# A nanobody against very short patch repair endonuclease

The target is bacterial very short patch repair endonuclease: MTDVVSSEKRSQMMSGIRSKNTGPEMIVRRELHARGFRYRLHAKELPGKPDLVFPRYRCVVMVHGCFWHGHDCHLFKLPGTRVDFWLAKINRNRQRDIEVREALQAQSWRVLEVWECDLRASKKFGYIPLVDRIENWICAEGT

The starting nanobody, numbered sequentially along its chain, is: QVQLQESGGGLVQAGGSLRLSCAASGNGASSNLMGWYRQAPGKEREFVAAILLDGDSYYADSVKGRFTISRDNAKNTVYLQMNSLKPEDTAVYYCASKVGRYWGQGTQVTVSS

Predicted structure:
Amino acid sequence: MTDVVSSEKRSQMMSGIRSKNTGPEMIVRRELHARGFRYRLHAKELPGKPDLVFPRYRCVVMVHGCFWHGHDCHLFKLPGTRVDFWLAKINRNRQRDIEVREALQAQSWRVLEVWECDLRASKKFGYIPLVDRIENWICAEGT
Amino acid sequence: QVQLQESGGGLVQAGGSLRLSCAASGNGASSNLMGWYRQAPGKEREFVAAILLDGDSYYADSVKGRFTISRDNAKNTVYLQMNSLKPEDTAVYYCASKVGRYWGQGTQVTVSS
Repeated sequence: MTDVVSSEKRSQMMSGIRSKNTGPEMIVRRELHARGFRYRLHAKELPGKPDLVFPRYRCVVMVHGCFWHGHDCHLFKLPGTRVDFWLAKINRNRQRDIEVREALQAQSWRVLEVWECDLRASKKFGYIPLVDRIENWICAEGT
Repeated sequence: QVQLQESGGGLVQAGGSLRLSCAASGNGASSNLMGWYRQAPGKEREFVAAILLDGDSYYADSVKGRFTISRDNAKNTVYLQMNSLKPEDTAVYYCASKVGRYWGQGTQVTVSS
């Protein structure tokens, strides 16, 4: 199906809504807190300033927009102009993501990436399946 | 691991045409974004064209109207039809998949005048 959404809406979809404290992210955080998890947000002292840091479990959760971080999923579309510019930025971001993950792992942090498409898929279920997966991952010992 | 195999390169006269193919194989070979890049001697690799699983396609300004990207999803294969070739199109052409995560070994295209 040809994309018929407005230019403004398409731009938001393609930008991979980068934001802290988004509605979906807030709901996931609230559910985790209600389940007893305590976390720090955007810890500046750690590589990549991870979105959620769980010191008790020595792990972090990174929330990635699918466009900005180059996730090859159904949400990924390129803007109609400046394609080489956007691909270069996305590839640089992907390389940075690799470096951040390696730096965190070198400091014995476990790293979970949660993608925008995971959030959207879980929305119709009140995000419960996603929160369950995150909880299970956090509580799993380095397996 | 995804393996990408390019074919179809060669020597052609200016104004001629070539058709490149890139077949993806291996675990996870299916990809939403597939595309082509090129690198001329002494230059940085540059974007040429890309195509999504649904057929939406993208082109660098330098090739618009001359090159056409297409794909056969059943074969996990992407094609680049290159028409009205110019000496400036001379380069090694690389196939890429999964938003540039996997790359082929490249196929040489040489356009003489």

Every structure here is a computed model, and every gain, loss or tie is an estimate rather than a measurement.

## The three binder loops

Problem: What happens when the binder takes three swaps together: asparagine 32 to valine, tyrosine 58 to arginine and valine 99 to aspartate?

Solution: Computed binding goes down sharply, and no reliable pose emerges. In the parent sequence, Asn32 (CDR1) hydrogen-bonds to the target loop around Asp72, Tyr58 (CDR2) lies against target Leu78 and Val83, and Val99 (CDR3) touches target Gly70, Asp72, Phe76 and Arg94. Any of the swaps could be responsible.

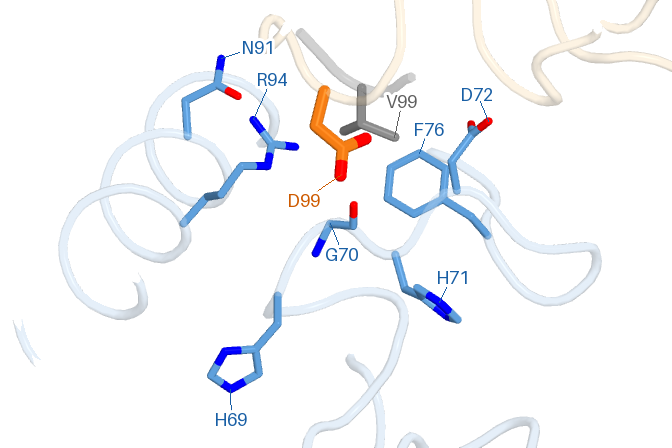
Valine 99 to aspartate, overlaid on the earlier pose near target Asp72, Phe76 and Arg94, with the old side chain gray, the new one orange and the target blue. These views use one predicted model apiece and draw its polar contacts as dashes; only those that persist from model to model count as bonds in the text.

Problem: How does asparagine 32 to valine fare alone?

Solution: It brings a large predicted loss, again without a dependable pose. Asn32 hydrogen-bonds to the backbone of target Cys73 and Phe76. Valine's short, branched side chain cannot make those bonds and probably offers little in their place.

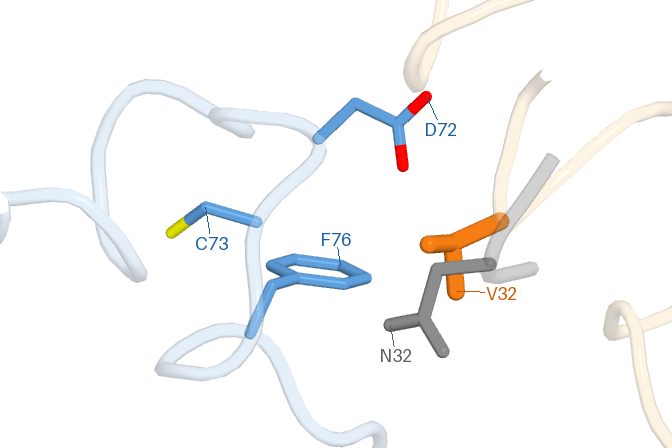
Asparagine 32 to valine beside target Asp72, Cys73 and Phe76.

Problem: What does glycine 100 to leucine do in CDR3?

Solution: The modelled interaction gets stronger. Gly100 only grazes target Asn91 and Arg94, whereas leucine rests against Leu87 and Asn91 on the target helix. The added side chain plausibly covers exposed hydrophobic surface. Leu100 joins the parent sequence.

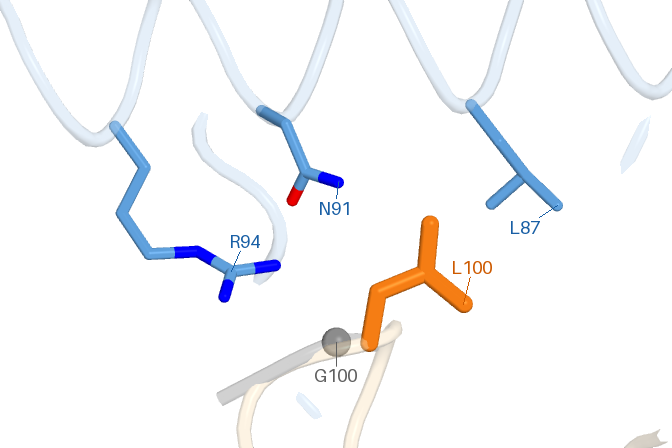
Glycine 100 to leucine beside target Leu87, Asn91 and Arg94.

## Facing the target's Asp72 to Pro79 stretch

Problem: What follows from pairing leucine 52 to glutamate with lysine 98 to phenylalanine?

Solution: The pair comes out far behind in the prediction, with no trustworthy pose. Binder Leu52 ordinarily leans on target Lys77, and binder Lys98 forms a salt bridge with target Asp72. Phenylalanine cannot keep that bridge, though the glutamate may also contribute.

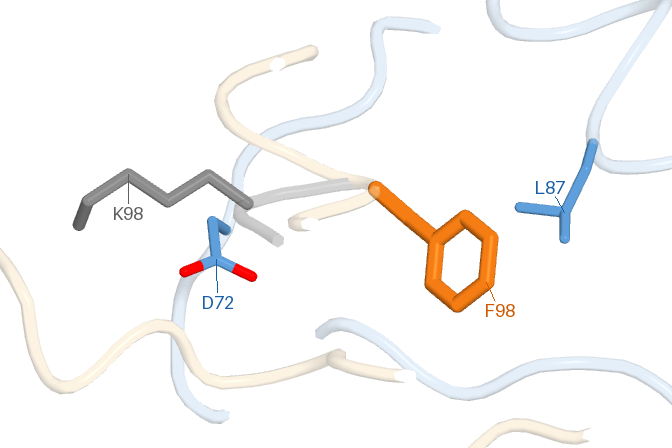
Lysine 98 to phenylalanine, overlaid on the earlier pose near target Asp72 and Leu87.

Problem: How does the binder respond to serine 31 to asparagine, aspartate 54 to glutamate and tyrosine 58 to methionine?

Solution: The set is predicted to be strongly deleterious, leaving the pose uncertain. In the parent sequence, Ser31 hydrogen-bonds to target Asp72, Asp54 pairs with target Lys77, and Tyr58 hydrogen-bonds to the backbone of target Leu78. The first two swaps keep polarity or charge but alter reach, while methionine lacks tyrosine's hydroxyl. Their effects cannot be separated.

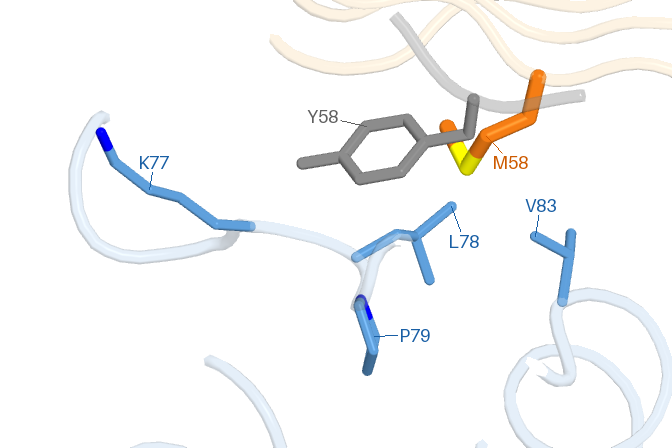
Tyrosine 58 to methionine beside target Lys77, Leu78, Pro79 and Val83.

Problem: What about aspartate 56 to glutamate with tyrosine 58 to proline, both in CDR2?

Solution: The modelled interaction gets much weaker. Glu56 loses aspartate's salt bridge to target Lys77 and merely brushes Leu78 and Pro79. Pro58 keeps target Val83 but gives up both the hydrogen bond and the packing with Leu78. Binder Asn32 and Leu52 also lose packing, suggesting that the disturbance spreads.

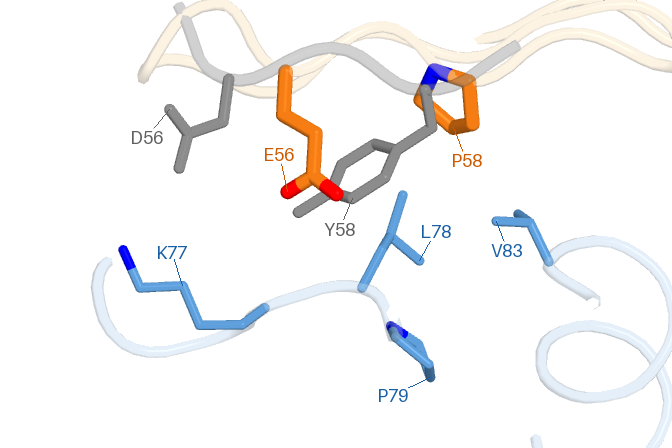
Tyrosine 58 to proline and aspartate 56 to glutamate beside target Lys77, Leu78, Pro79 and Val83.

Problem: Where do leucine 52 to tryptophan and tyrosine 58 to phenylalanine leave the design?

Solution: Far behind in the prediction, and without a credible pose. Tryptophan may crowd target Lys77, and phenylalanine has no hydroxyl to offer the backbone of target Leu78. Either could matter.

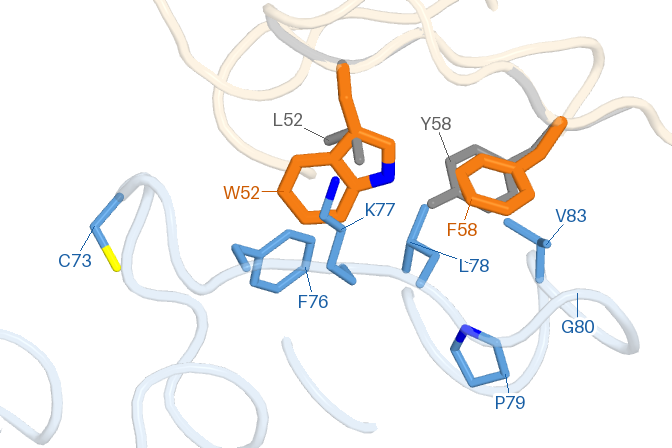
Tyrosine 58 to phenylalanine and leucine 52 to tryptophan, overlaid on the earlier pose near target Phe76, Lys77, Leu78 and Val83.

Problem: What is the effect of asparagine 32 to tyrosine?

Solution: Computed binding falls steeply. Tyr32 keeps its backbone hydrogen bond to target Asp72 and lies against Asp72, Cys73 and His74, while binder Leu33 gains contact with target Phe76. However, asparagine's bonds to the backbone of Cys73 and Phe76 disappear. With leucine next door, the new packing apparently fails to compensate.

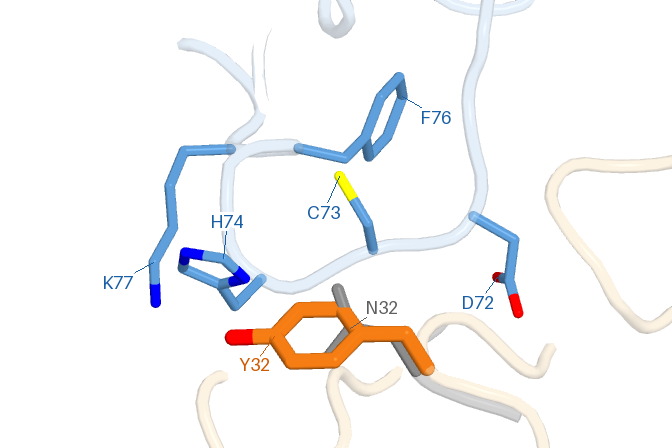
Asparagine 32 to tyrosine beside target Asp72, Cys73, His74 and Phe76.

Problem: And if the swap is leucine 33 to alanine?

Solution: The predicted loss is large, and the complex has no convincing pose. Binder Leu33 makes a backbone hydrogen bond to target Asp72 and rests on target Leu78. Alanine has the same backbone, so the missing hydrophobic bulk is the likelier cause.

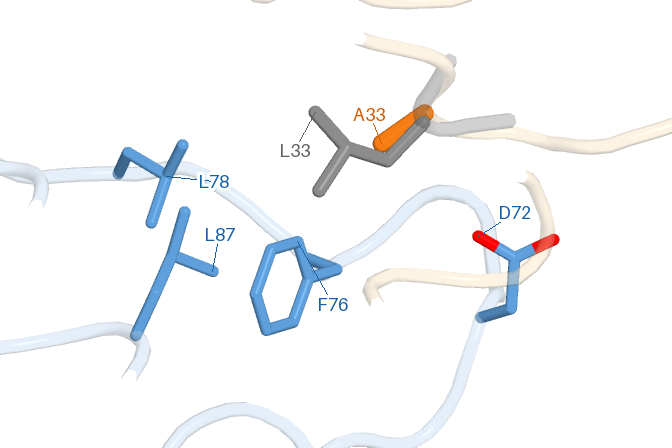
Leucine 33 to alanine, overlaid on the earlier pose near target Asp72, Phe76, Leu78 and Leu87.

## Where CDR3 meets loop and helix

Problem: What does valine 99 to tyrosine do?

Solution: It is predicted to be highly deleterious, with no settled pose. Binder Val99 nestles against target Gly70, Asp72 and Phe76 while its backbone hydrogen-bonds to target Arg94. That spot probably suits a compact, nonpolar side chain and has little room for a ring.

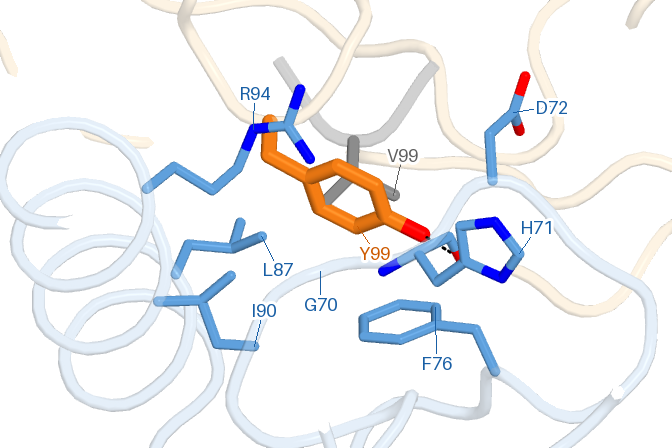
Valine 99 to tyrosine beside target Gly70, Asp72, Phe76 and Arg94.

Problem: One position along, how does leucine 100 to phenylalanine compare?

Solution: This swap is predicted to be neutral. The ring keeps target Leu87 but loses Asn91, while binder Phe47, in the framework, and Lys98 gain backbone hydrogen bonds to target Asp84 and Arg94, respectively. Either hydrophobic side chain seems able to cover Leu87. The parent sequence keeps leucine.

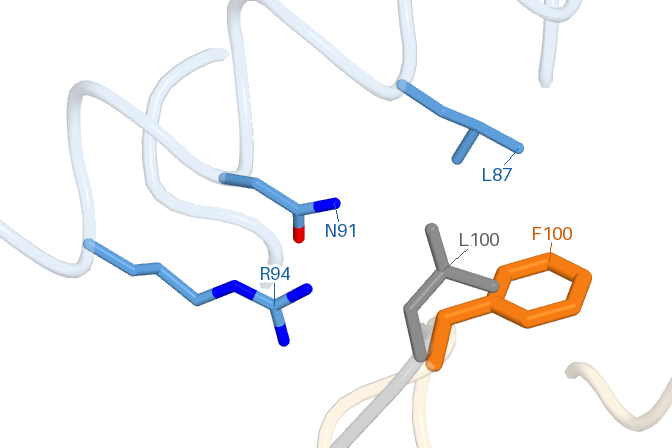
Leucine 100 to phenylalanine beside target Leu87, Asn91 and Arg94.

Problem: What comes of serine 31 to lysine, lysine 98 to glutamate and valine 99 to glutamine?

Solution: A heavy predicted loss, with no reliable pose. All three original binder residues contact target Asp72. Glu98 would replace attraction to that aspartate with repulsion, and Gln99 would bring a longer, polar group into valine's niche, but the trial isolates no single swap.

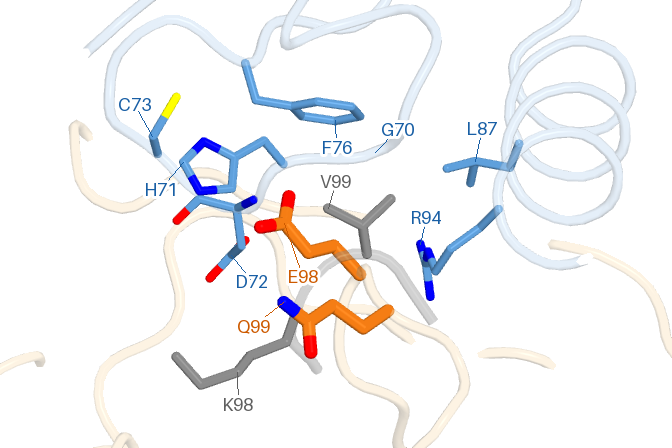
Valine 99 to glutamine and lysine 98 to glutamate, overlaid on the earlier pose near target Gly70, Asp72, Phe76 and Arg94.

Problem: How do leucine 33 to histidine, lysine 98 to tyrosine and arginine 101 to aspartate fare together?

Solution: Computed binding drops a long way, and the pose is unresolved. Histidine is more polar than the leucine that meets target Leu78, and tyrosine cannot form a salt bridge with target Asp72. Binder Arg101 only skims target Arg94, and an opposite charge there does not rescue the combination.

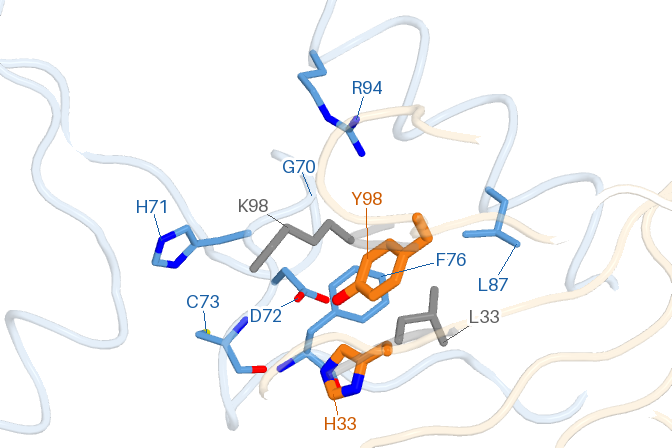
Lysine 98 to tyrosine and leucine 33 to histidine, overlaid on the earlier pose near target Asp72, Phe76, Leu87 and Arg94.

## CDR1 and CDR2 around the target's Phe76 and Leu78

Problem: What happens with leucine 52 to asparagine?

Solution: The modelled interaction gets weaker. Binder Leu52 lies along target Lys77, which asparagine hardly reaches. Much of a lysine side chain is hydrocarbon, so leucine is probably the better partner for it.

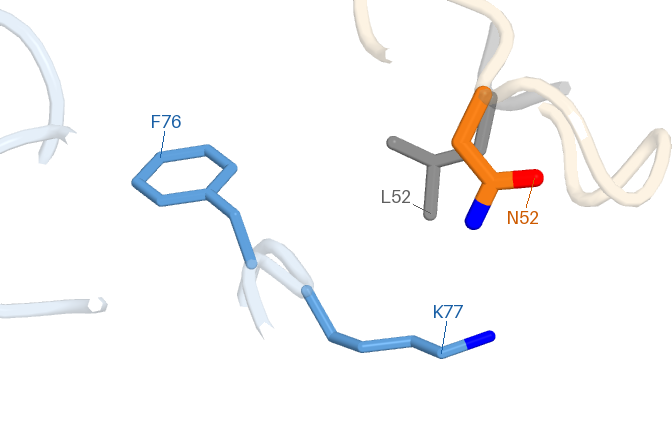
Leucine 52 to asparagine beside target Phe76 and Lys77.

Problem: What if asparagine 32 to tyrosine is combined with leucine 33 to phenylalanine?

Solution: The pair comes out ahead in the prediction. Tyr32 again covers target Asp72, Cys73 and His74. Phe33 trades target Leu78 for Phe76 and Leu87, spanning loop and helix, and both backbone bonds to Asp72 survive. The gain comes even though binder Ser31 loses its bond to Asp72 and binder Arg101 approaches the like-charged target Arg94.

Since Tyr32 alone is a large predicted loss, adding Phe33 makes the difference, plausibly through broader hydrophobic packing. Phe33 is untested alone, so whether it needs Tyr32 is unknown. Both enter the parent sequence.

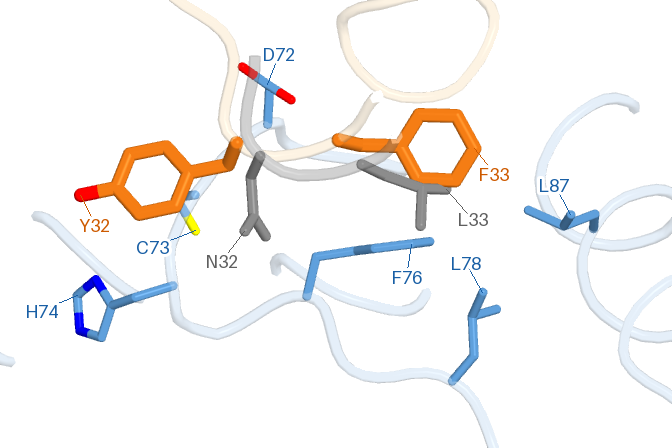
Asparagine 32 to tyrosine and leucine 33 to phenylalanine beside target Asp72, His74, Phe76 and Leu87.

Problem: What results from three CDR2 swaps: leucine 53 to arginine, aspartate 56 to threonine and tyrosine 58 to arginine?

Solution: The trio is predicted to be beneficial. Arg58 hydrogen-bonds to the backbone of target Leu78 and Pro79 and lies along Leu78, Gly80 and Val83. Binder Phe33, Ala50 and Leu52 also close around Leu78. Thr56 only brushes it, and position 53 has no lasting target contact before or after.

Asp54 and position 56 both lose their salt bridges to target Lys77, so the closer fit around Leu78 seems to outweigh them. No swap earns sole credit, and all three are kept. Arg58 also appears in the first trial, where the valine at 32 is sufficient for a large predicted loss.

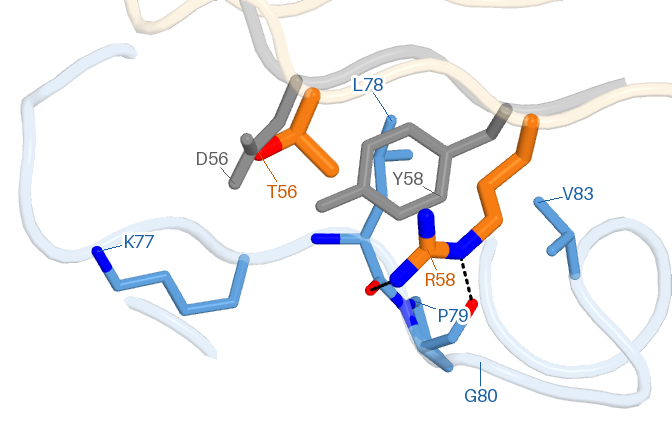
Tyrosine 58 to arginine and aspartate 56 to threonine beside target Lys77, Leu78, Pro79, Gly80 and Val83.

## The whole interface

The best design carries Tyr32, Phe33, Arg53, Thr56, Arg58 and Leu100. It comes out far ahead of the start in the prediction, with a confidently modelled interface.

Its sequence is: QVQLQESGGGLVQAGGSLRLSCAASGNGASSYFMGWYRQAPGKEREFVAAILRDGTSRYADSVKGRFTISRDNAKNTVYLQMNSLKPEDTAVYYCASKVLRYWGQGTQVTVSS

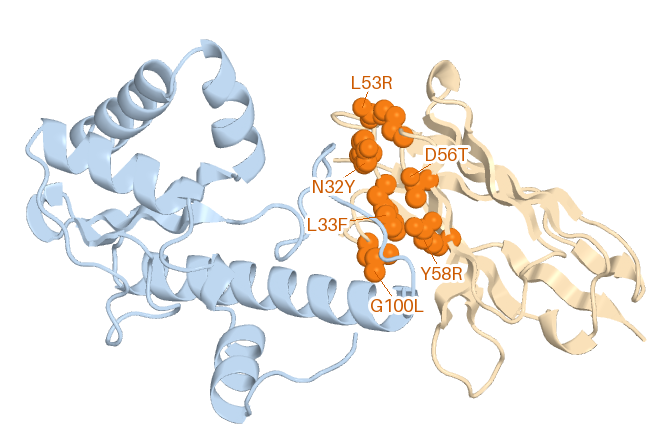
The final complex, with the target pale blue, the binder pale orange and the side chains that differ from the start as orange spheres.

The predictions favor a binder that holds target Asp72 through the backbone at positions 32 and 33 and a positive charge at 98. They favor hydrophobic cover for target Phe76, Leu78, Val83 and Leu87, supplied by binder Phe33, Phe47, Ala50, Leu52, a compact Val99, and leucine or phenylalanine at 100. Position 58 appears to need a long hydrogen-bond donor that reaches the backbone of target Leu78, while the salt bridges to target Lys77 look dispensable.

The predictions argue against valine at 32, tyrosine there beside Leu33, alanine at 33, asparagine at 52 and tyrosine at 99. Removing the positive charge at 98 or the donor at 58 also looks risky, though both are tested only alongside other swaps.